Side-chain edits in a nanobody designed against ribosomal protein bS6

The target is the bacterial small ribosomal subunit protein bS6, with the sequence: MPKLKNKKTIKKVAKVEAQPIELRGYDAVVIVSSKVKSEKRLEVIEGIKKVIEKLGGKLNKTDEMGLRDLAYTIAGEQSGWYAGLEVVLNPLTCAKFEESLKQNKNILRHLLIKK

The starting nanobody, numbered sequentially along its chain, is: QVQLVESGGGLVQAGGSLRLSCAASGNISPLNRMGWYRQTPGSQRELVATIRRTVFGYAGNTNYVDSVKGRFTISGDNAKNTVYLQMSSLKPEDTAVYYCNLRFIDVETGRRENYWGQGTQVTVSS

Structure prediction before any mutation:
């Protein structure tokens, strides 16, 4: 059987820097300040949703986890309202999203984890 | 603060079944990873199975070492912060101390946390 030189040539070793424009899934937890009254907490989440949409993403689901005592006082508060968020974002916008959470006075802490 | 309580180990004949449980308590991130590792004397701890807790809870997102695929199933109970390892078709080479593991990033501090249980002995006789 002679040599075969067919299959390997389809491997284009292109130094292609194709921007991954695909949206990807993330899980987030936010701790909302206990100073935000219970009837206003979903407005905080709605604000987060609008930021996500401006970044071209989508908020798929919110899990209201409720008030929890904090292990340490944060900004003078001994409790915070936890919410879980399923978020779809362009990976390139994650830093802007996290920065918006850091600057939100109603959010004590956040965590963003790629799915 | 965080505690892991393991149960369900014991002696079983080859071909038999056991179910391990690991209940986690304390201030735990709702986004976490739990799992089981096992160790025999003179060897390093090896992964057996893990499961991730997402915003939807423990819903898939499992990983298994090849030697237990099809025989072991990891699952979780969201309300109890408990994971289970259902072990079936047990073989003598499954004999080991099984350790529960919990890992998460603490949302309040941003620190990575890693906790281990005390271990439970599983002995499979031929």
């Amino acid at each position: 059987m002679p040599k075969l030189k067919n299959k390997k040539t389809i491997k284009k070793v292109a130094k292609v820097e194709a921007q991954p424009i695909e949206l990807r899934g993330y899980d987030a937890v936010v701790i909302v300040s206990s100073k935000v009254k219970s009837e206003k907490r979903l407005e905080v989440i709605e604000g987060i949703k609008k930021v996500i949409e401006k970044l071209g993403g989508k908020l798929n689901k919110t899990d209201e986890m409720g008030l929890r005592d904090l292990a340490y006082t944060i900004a003078g508060e001994q409790s915070g309202w936890y919410a879980g968020l399923e978020v779809v974002l362009n990976p390139l916008t994650c830093a802007k999203f996290e920065e918006s959470l850091k600057q939100n006075k109603n959010i004590l802490r956040h965590l963003l984890i790629k799915k | 603060q965080v505690q892991l309580v393991e149960s369900g180990g014991g002696l079983v004949q080859a071909g038999g079944s056991l179910r391990l449980s690991c209940a986690a308590s304390g201030n735990i991130s709702p986004l976490n990873r739990m799992g089981w590792y096992r160790q025999t004397p003179g060897s390093q701890r090896e992964l057996v199975a893990t499961i991730r807790r997402t915003v939807f809870g423990y819903a898939g997102n499992t990983n298994y070492v090849d030697s237990v695929k099809g025989r072991f199933t990891i699952s979780g109970d969201n309300a109890k912060n408990t994971v289970y390892l259902q072990m079936s078709s047990l073989k003598p080479e499954d004999t080991a101390v099984y350790y529960c593991n919990l890992r998460f990033i603490d949302v309040e501090t941003g620190r990575r946390e890693n906790y281990w249980g005390q271990g439970t002995q599983v002995t499979v006789s031929s």

All structures and changes in binding described here are the predictions of a computational model, and none has been observed experimentally.

The first candidate puts tyrosine in place of the nanobody's Ser29, in CDR1, and methionine in place of Phe56, in CDR2. Ser29 only grazes the target's Leu111, while Phe56 rests against its Lys61 and Glu86. The pair is predicted to destabilize the complex greatly, so the starting design remains the baseline, the best design so far. No reliable binding arrangement emerges, and the effects of the added bulk at 29 and the lost ring at 56 cannot be separated.

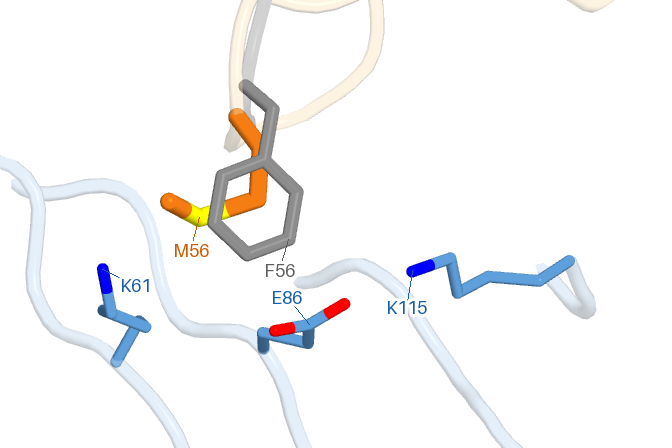
Methionine (orange) in place of Phe56 (gray), with the target's Lys61, Glu86 and Lys115 in blue. The close-ups each come from a single predicted structure, whose polar contacts are dashed; the text counts only contacts that most of the models share.

The next candidate has phenylalanine in place of Asn32, in CDR1, and leucine in place of Val55, in CDR2. Asn32 has no lasting contact with the target, whereas Val55 lies against the target's strand residues Asp27, Gly84 and Leu85. Together the edits are predicted to stabilize the complex, and both enter the baseline. Phe32 makes no lasting contact either, but Leu55 keeps all three neighbors and adds a hydrogen bond from its backbone to Asp27. The nanobody's Arg52 gains a bond to the backbone of the target's Lys115, while its Ile28 loses one to Arg68. The longer leucine may seat CDR2 better, though this pair alone cannot assign the credit.

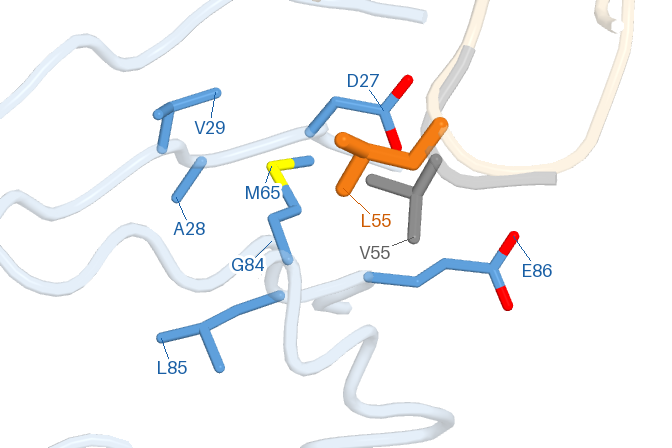
Leucine in place of Val55, with target residues including Asp27, Gly84 and Leu85.

Tryptophan is then tried in place of Arg52, a CDR2 residue that lies along the target's Lys115 and hydrogen-bonds to the backbone of Lys114 and Lys115. A large destabilization is predicted. Trp52 touches only the target's Ile113, and the bond from Leu55 to Asp27 also disappears. A rigid indole probably cannot reach the backbone oxygens that a long, flexible arginine with several donors can.

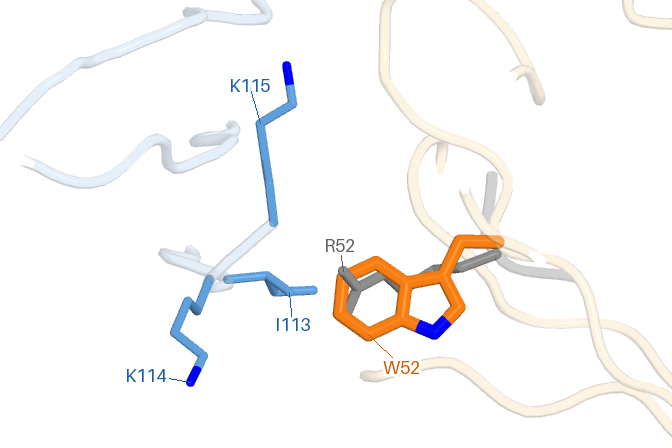
Tryptophan in place of Arg52, beside the target's Ile113, Lys114 and Lys115.

Another candidate combines histidine in place of Leu55 with glutamine in place of Val107, in CDR3. Leu55 covers the target's Asp27, Gly84 and Leu85, and Val107 nestles among its Val29, Ile31, His110 and Leu111. These edits are predicted to destabilize the complex severely. The model cannot place the nanobody with any certainty. Both edits bring polar groups to sites held by aliphatic side chains, where shedding water may be costly, and either could be responsible.

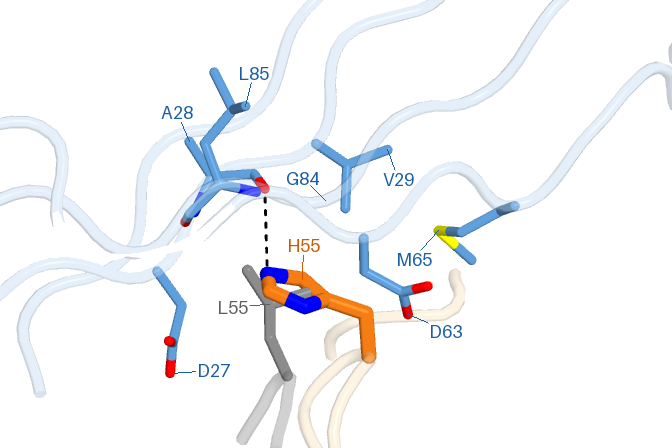
Histidine in place of Leu55, with target residues including Asp27, Val29, Gly84 and Leu85.

In CDR1, tyrosine is put in place of Pro30, whose ring sits against the target's Val29 and Met65. The edit is predicted to destabilize the complex. Tyr30 retains Met65 but loses Val29, which suggests that the larger ring fits this hydrophobic patch less closely than compact proline.

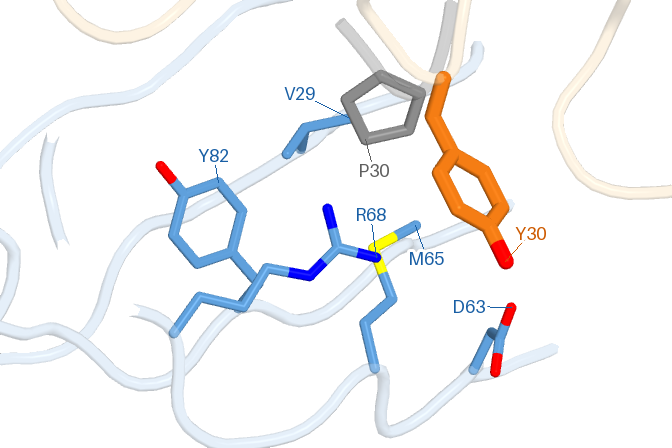
Tyrosine in place of Pro30, near the target's Val29, Met65, Arg68 and Tyr82.

Glycine in place of Pro30 removes the side chain that meets the target's Val29 and Met65 altogether. Here the predicted destabilization is large, and no dependable bound structure results. Glycine offers no side-chain packing and frees a backbone that proline restrains, so both the shape and the stiffness of proline may matter.

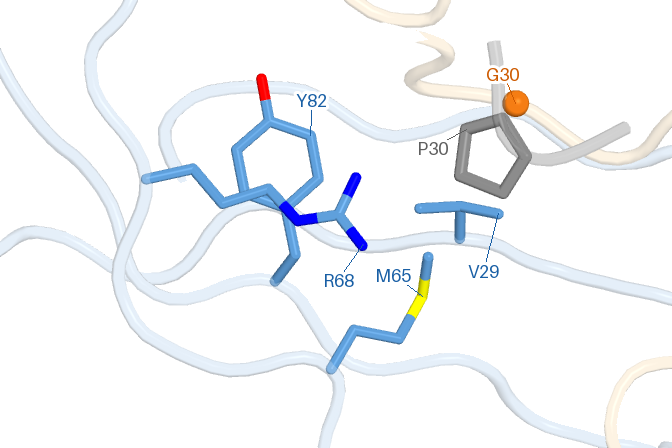
Glycine in place of Pro30, with the target's Val29, Met65, Arg68 and Tyr82.

The following candidate carries valine in place of Leu31, in CDR1, and tyrosine in place of Arg52. Leu31 touches the target's Asp27, Val29 and Ile113, and Arg52 binds the backbone of its Lys114 and Lys115. The combination is predicted to destabilize the complex. Val31 no longer reaches Val29. Tyr52 lies against Ile113 and Lys115 and hydrogen-bonds to Asp27, but makes neither backbone bond. The new bond appears not to repay these losses, although the share of each edit is unknown.

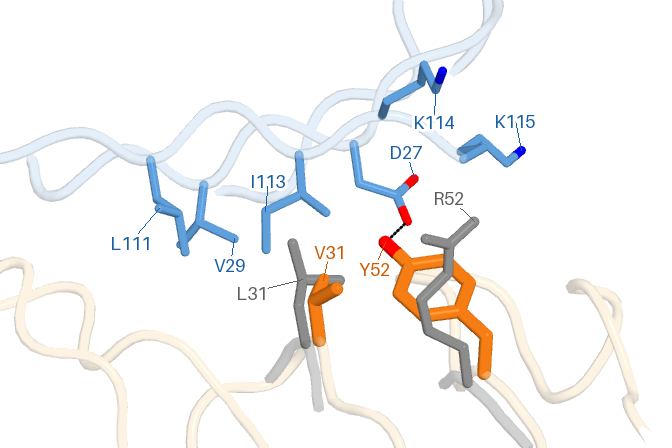
Tyrosine in place of Arg52 and valine in place of Leu31, with target residues including Asp27, Val29, Ile113 and Lys115.

Tryptophan in place of Pro30 is next paired with aspartate in place of Leu31. Between them, the old residues cover the target's Asp27, Val29, Met65 and Ile113. The prediction is a strongly destabilized complex, with no credible docked arrangement. Tryptophan may be too bulky, and aspartate would bring a negative charge close to Asp27 and two hydrophobic side chains; either could suffice.

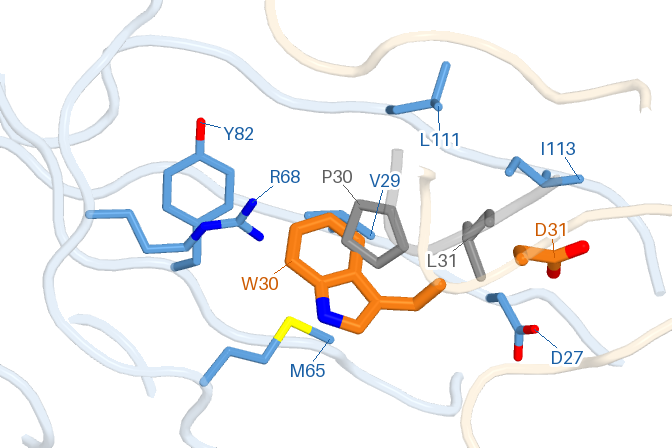
Tryptophan in place of Pro30 and aspartate in place of Leu31, with target residues including Asp27, Val29, Met65 and Ile113.

In CDR3, serine goes in place of Asp106, which makes no persistent contact with the target. This edit is predicted to stabilize the complex and is carried forward in the baseline. Ser106 also stays clear of the target, so the contacts do not explain the gain. An indirect effect on the loop's shape or charge is possible.

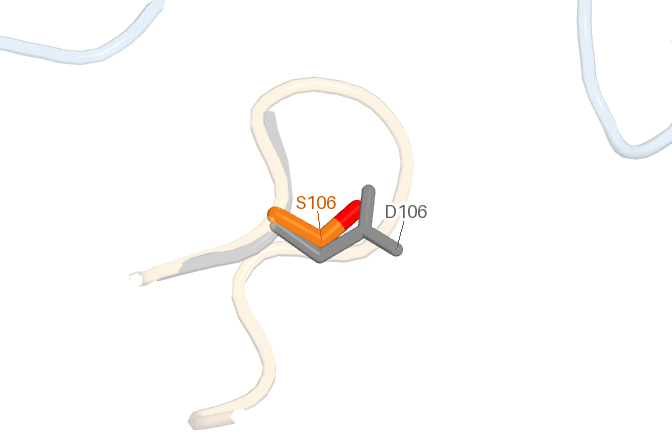
Serine in place of Asp106, with no target residue near enough to be drawn.

Serine is also tried in place of Gly57, a CDR2 residue with no regular partner on the target. The predicted stability is essentially unchanged, and the baseline keeps glycine. Ser57 finds no partner either, so a small side chain seems to be tolerated here without adding anything.

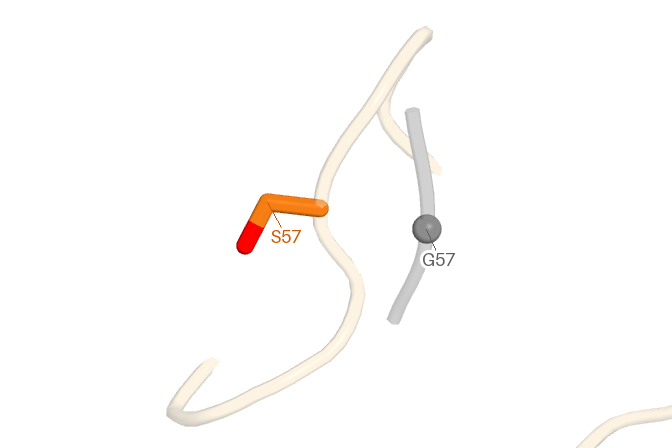
Serine in place of Gly57, with no target residue in drawing range.

Asparagine in place of Leu31 alters the residue that spans the target's Asp27, Val29 and Ile113. It is predicted to destabilize the complex. Asn31 hydrogen-bonds to Asp27 and still touches Ile113, but, like valine at this position, gives up Val29. Hydrophobic coverage of Val29 is probably worth more than the added polar bond.

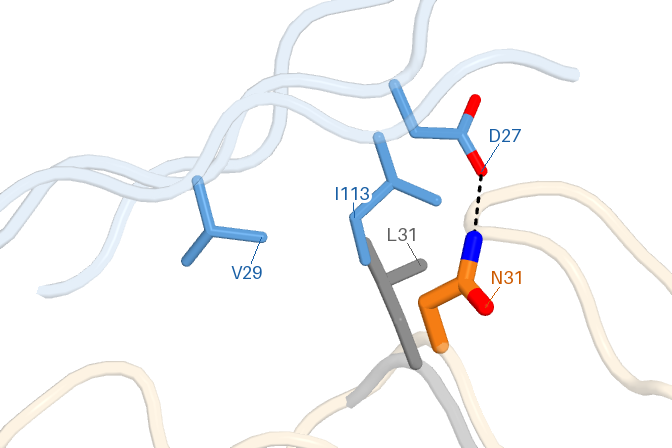
Asparagine in place of Leu31, beside the target's Asp27, Val29 and Ile113.

Valine in place of Leu55 restores the starting residue, now on its own, at the site over the target's Asp27, Gly84 and Leu85. The reversal is predicted to destabilize the complex. Val55 keeps the backbone bond to Asp27 and the packing against Asp27 and Gly84, but in this background falls short of Leu85. Leucine therefore seems to contribute in its own right, probably through its extra reach.

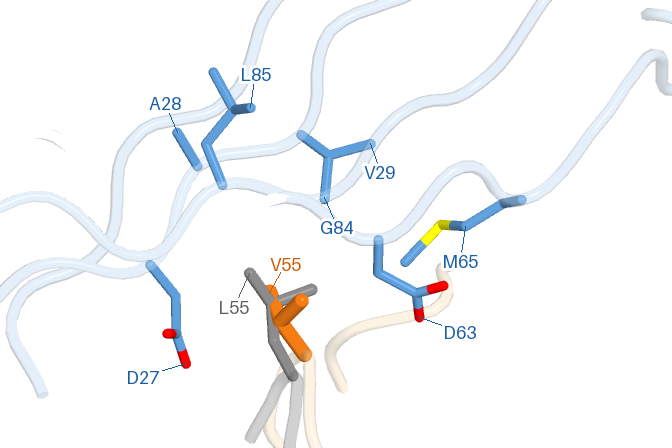
Valine in place of Leu55, with target residues including Asp27, Gly84 and Leu85.

Tyrosine in place of Phe56 adds a hydroxyl to a ring that, in the current baseline, lies against the target's Lys61, Asp63 and Glu86. The model predicts a less stable complex. Tyr56 keeps Lys61 and Glu86 but loses Asp63, and neighboring Leu55 loses its bond to Asp27. The hydroxyl gains no hydrogen bond to the target and may nudge the loop out of position.

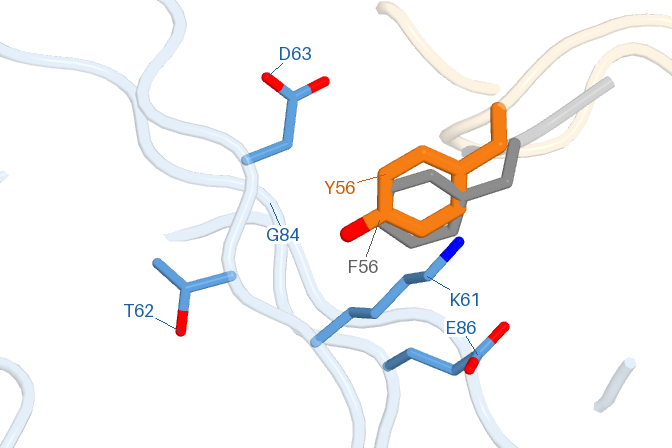
Tyrosine in place of Phe56, with target residues including Lys61, Asp63 and Glu86.

A further candidate has leucine in place of Pro30 and aspartate in place of Glu108, in CDR3. Pro30 meets the target's Val29 and Met65. Glu108 lies against the target's loop residues Leu70, Ala71 and Ile74, hydrogen-bonds to Tyr82 and the backbone of Ala71, and bonds through its own backbone to Arg109. The two edits are predicted to destabilize the complex greatly. Leu30 touches only Met65, while the shorter Asp108 keeps just the bonds to Ala71 and Arg109. Both sites lose packing, so either might account for the result.

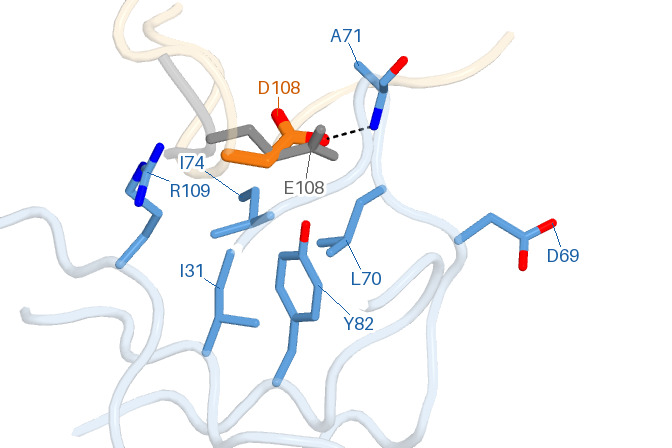
Aspartate in place of Glu108, with target residues including Leu70, Ala71, Ile74, Tyr82 and Arg109.

Arginine in place of Leu55 brings a positive charge to the position that packs against the target's Asp27, Gly84 and Leu85. A large loss of stability is predicted. Arg55 abandons all three, along with the backbone bond, and forms a salt bridge with the target's Asp63, while the nanobody's Arg52 pairs with Asp27. These salt bridges, presumably in competition with water, seem a poor exchange for leucine's close fit.

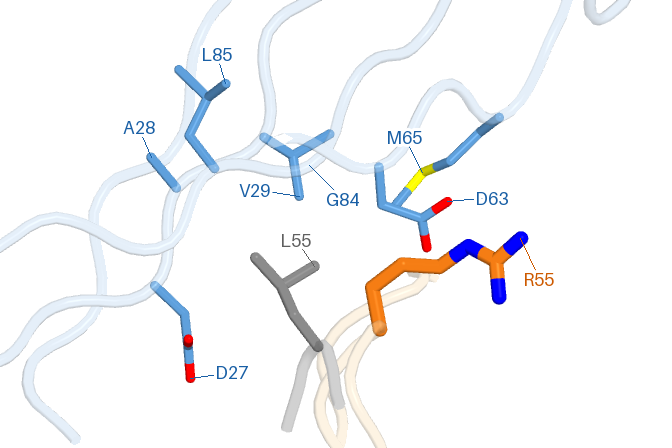
Arginine in place of Leu55, with target residues including Asp27, Asp63, Gly84 and Leu85.

Aspartate in place of Glu108 is then examined alone, shortening the side chain that reaches the target's Leu70, Ala71, Ile74 and Tyr82. It is predicted to leave stability about the same, and glutamate stays in the baseline. Asp108 retains contact with Leu70 and the bonds to Ala71 and Arg109, so the bond to Tyr82 and the wider packing appear dispensable. The earlier paired loss thus probably stems from Leu30, alone or in combination with Asp108.

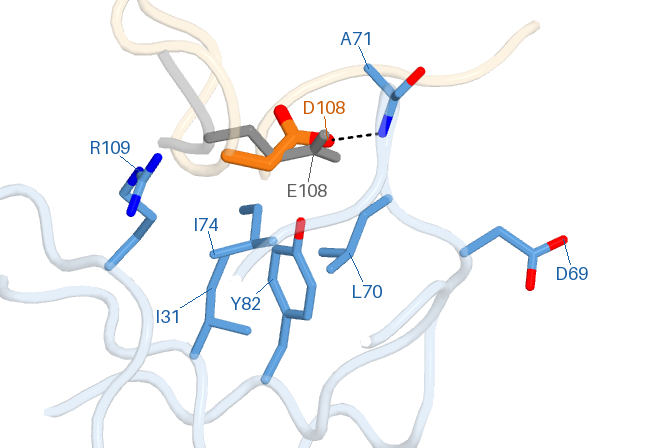
Aspartate in place of Glu108 as a single edit, with target residues including Leu70, Ala71, Tyr82 and Arg109.

Threonine in place of Ile28, in CDR1, is combined with isoleucine in place of Leu55. In the current baseline, Ile28 bonds through its backbone to the target's Arg68, and Leu55 sits on Asp27, Gly84 and Leu85. This candidate is predicted to destabilize the complex substantially. Thr28 merely brushes Arg68. Ile55 touches Asp27, Met65 and Gly84 but loses Leu85 and the backbone bond, and the nanobody's Phe56 picks up the target's Thr62. Like valine, isoleucine branches next to the backbone and may fit poorly, but the edit at 28 could matter as much.

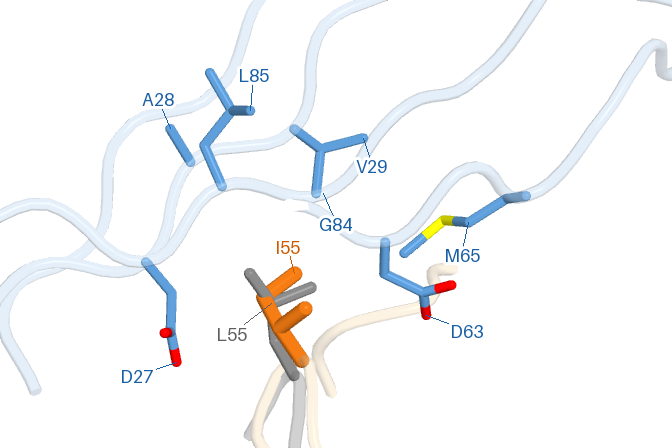
Isoleucine in place of Leu55, with target residues including Asp27, Met65, Gly84 and Leu85.

Lysine is put in place of Arg53, a CDR2 residue without a consistent target contact. The edit is predicted to stabilize the complex and joins the baseline. Lys53 keeps the positive charge and likewise makes no consistent contact, so the interface offers no direct explanation.

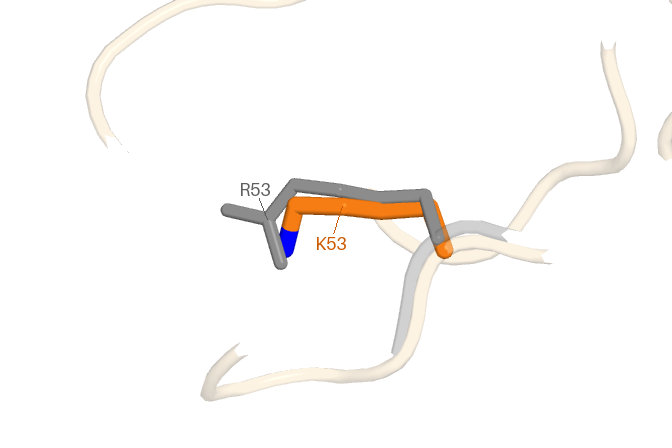
Lysine in place of Arg53, with no target residue close enough to show.

The best design overall thus carries Phe32, Lys53, Leu55 and Ser106. It is predicted to form a far more stable complex than the starting nanobody, with a confidently modelled interface, and its sequence is: QVQLVESGGGLVQAGGSLRLSCAASGNISPLFRMGWYRQTPGSQRELVATIRKTLFGYAGNTNYVDSVKGRFTISGDNAKNTVYLQMSSLKPEDTAVYYCNLRFISVETGRRENYWGQGTQVTVSS

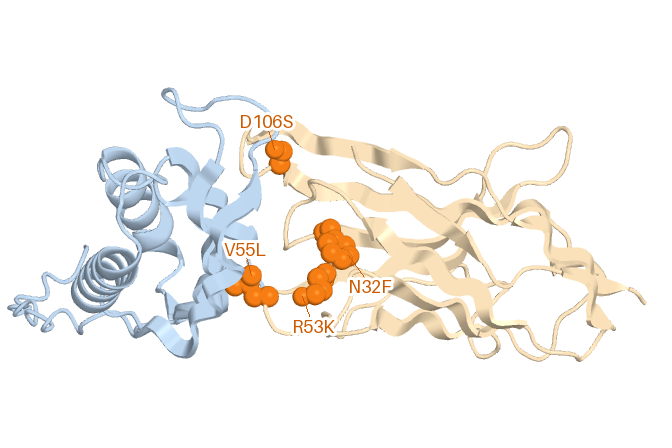
The whole final complex, with the target in pale blue, the nanobody in pale orange and the side chains that differ from the start as orange spheres.

For this target, the predictions favor closely fitted hydrophobic side chains on the strands, supported by hydrogen bonds involving the backbone. CDR1 is best served by compact proline at 30 and leucine at 31, both reaching the target's Val29. CDR2 favors arginine at 52 for the backbone of Lys114 and Lys115, leucine at 55 over Asp27, Gly84 and Leu85, and phenylalanine at 56 against Lys61, Asp63 and Glu86. In CDR3, Val107 fills the patch around the target's Val29, Ile31 and Leu111, though it is never varied alone, and either acidic residue at 108 can bond to the backbone of Ala71. Ser106 and Lys53 are favored for reasons the contacts do not reveal, and the contribution of Phe32 is unresolved. The predictions argue against glycine or larger residues at 30, aromatic rings at 52, a hydroxyl on the ring at 56, and trading the packing at 31 or 55 for a new hydrogen bond or salt bridge.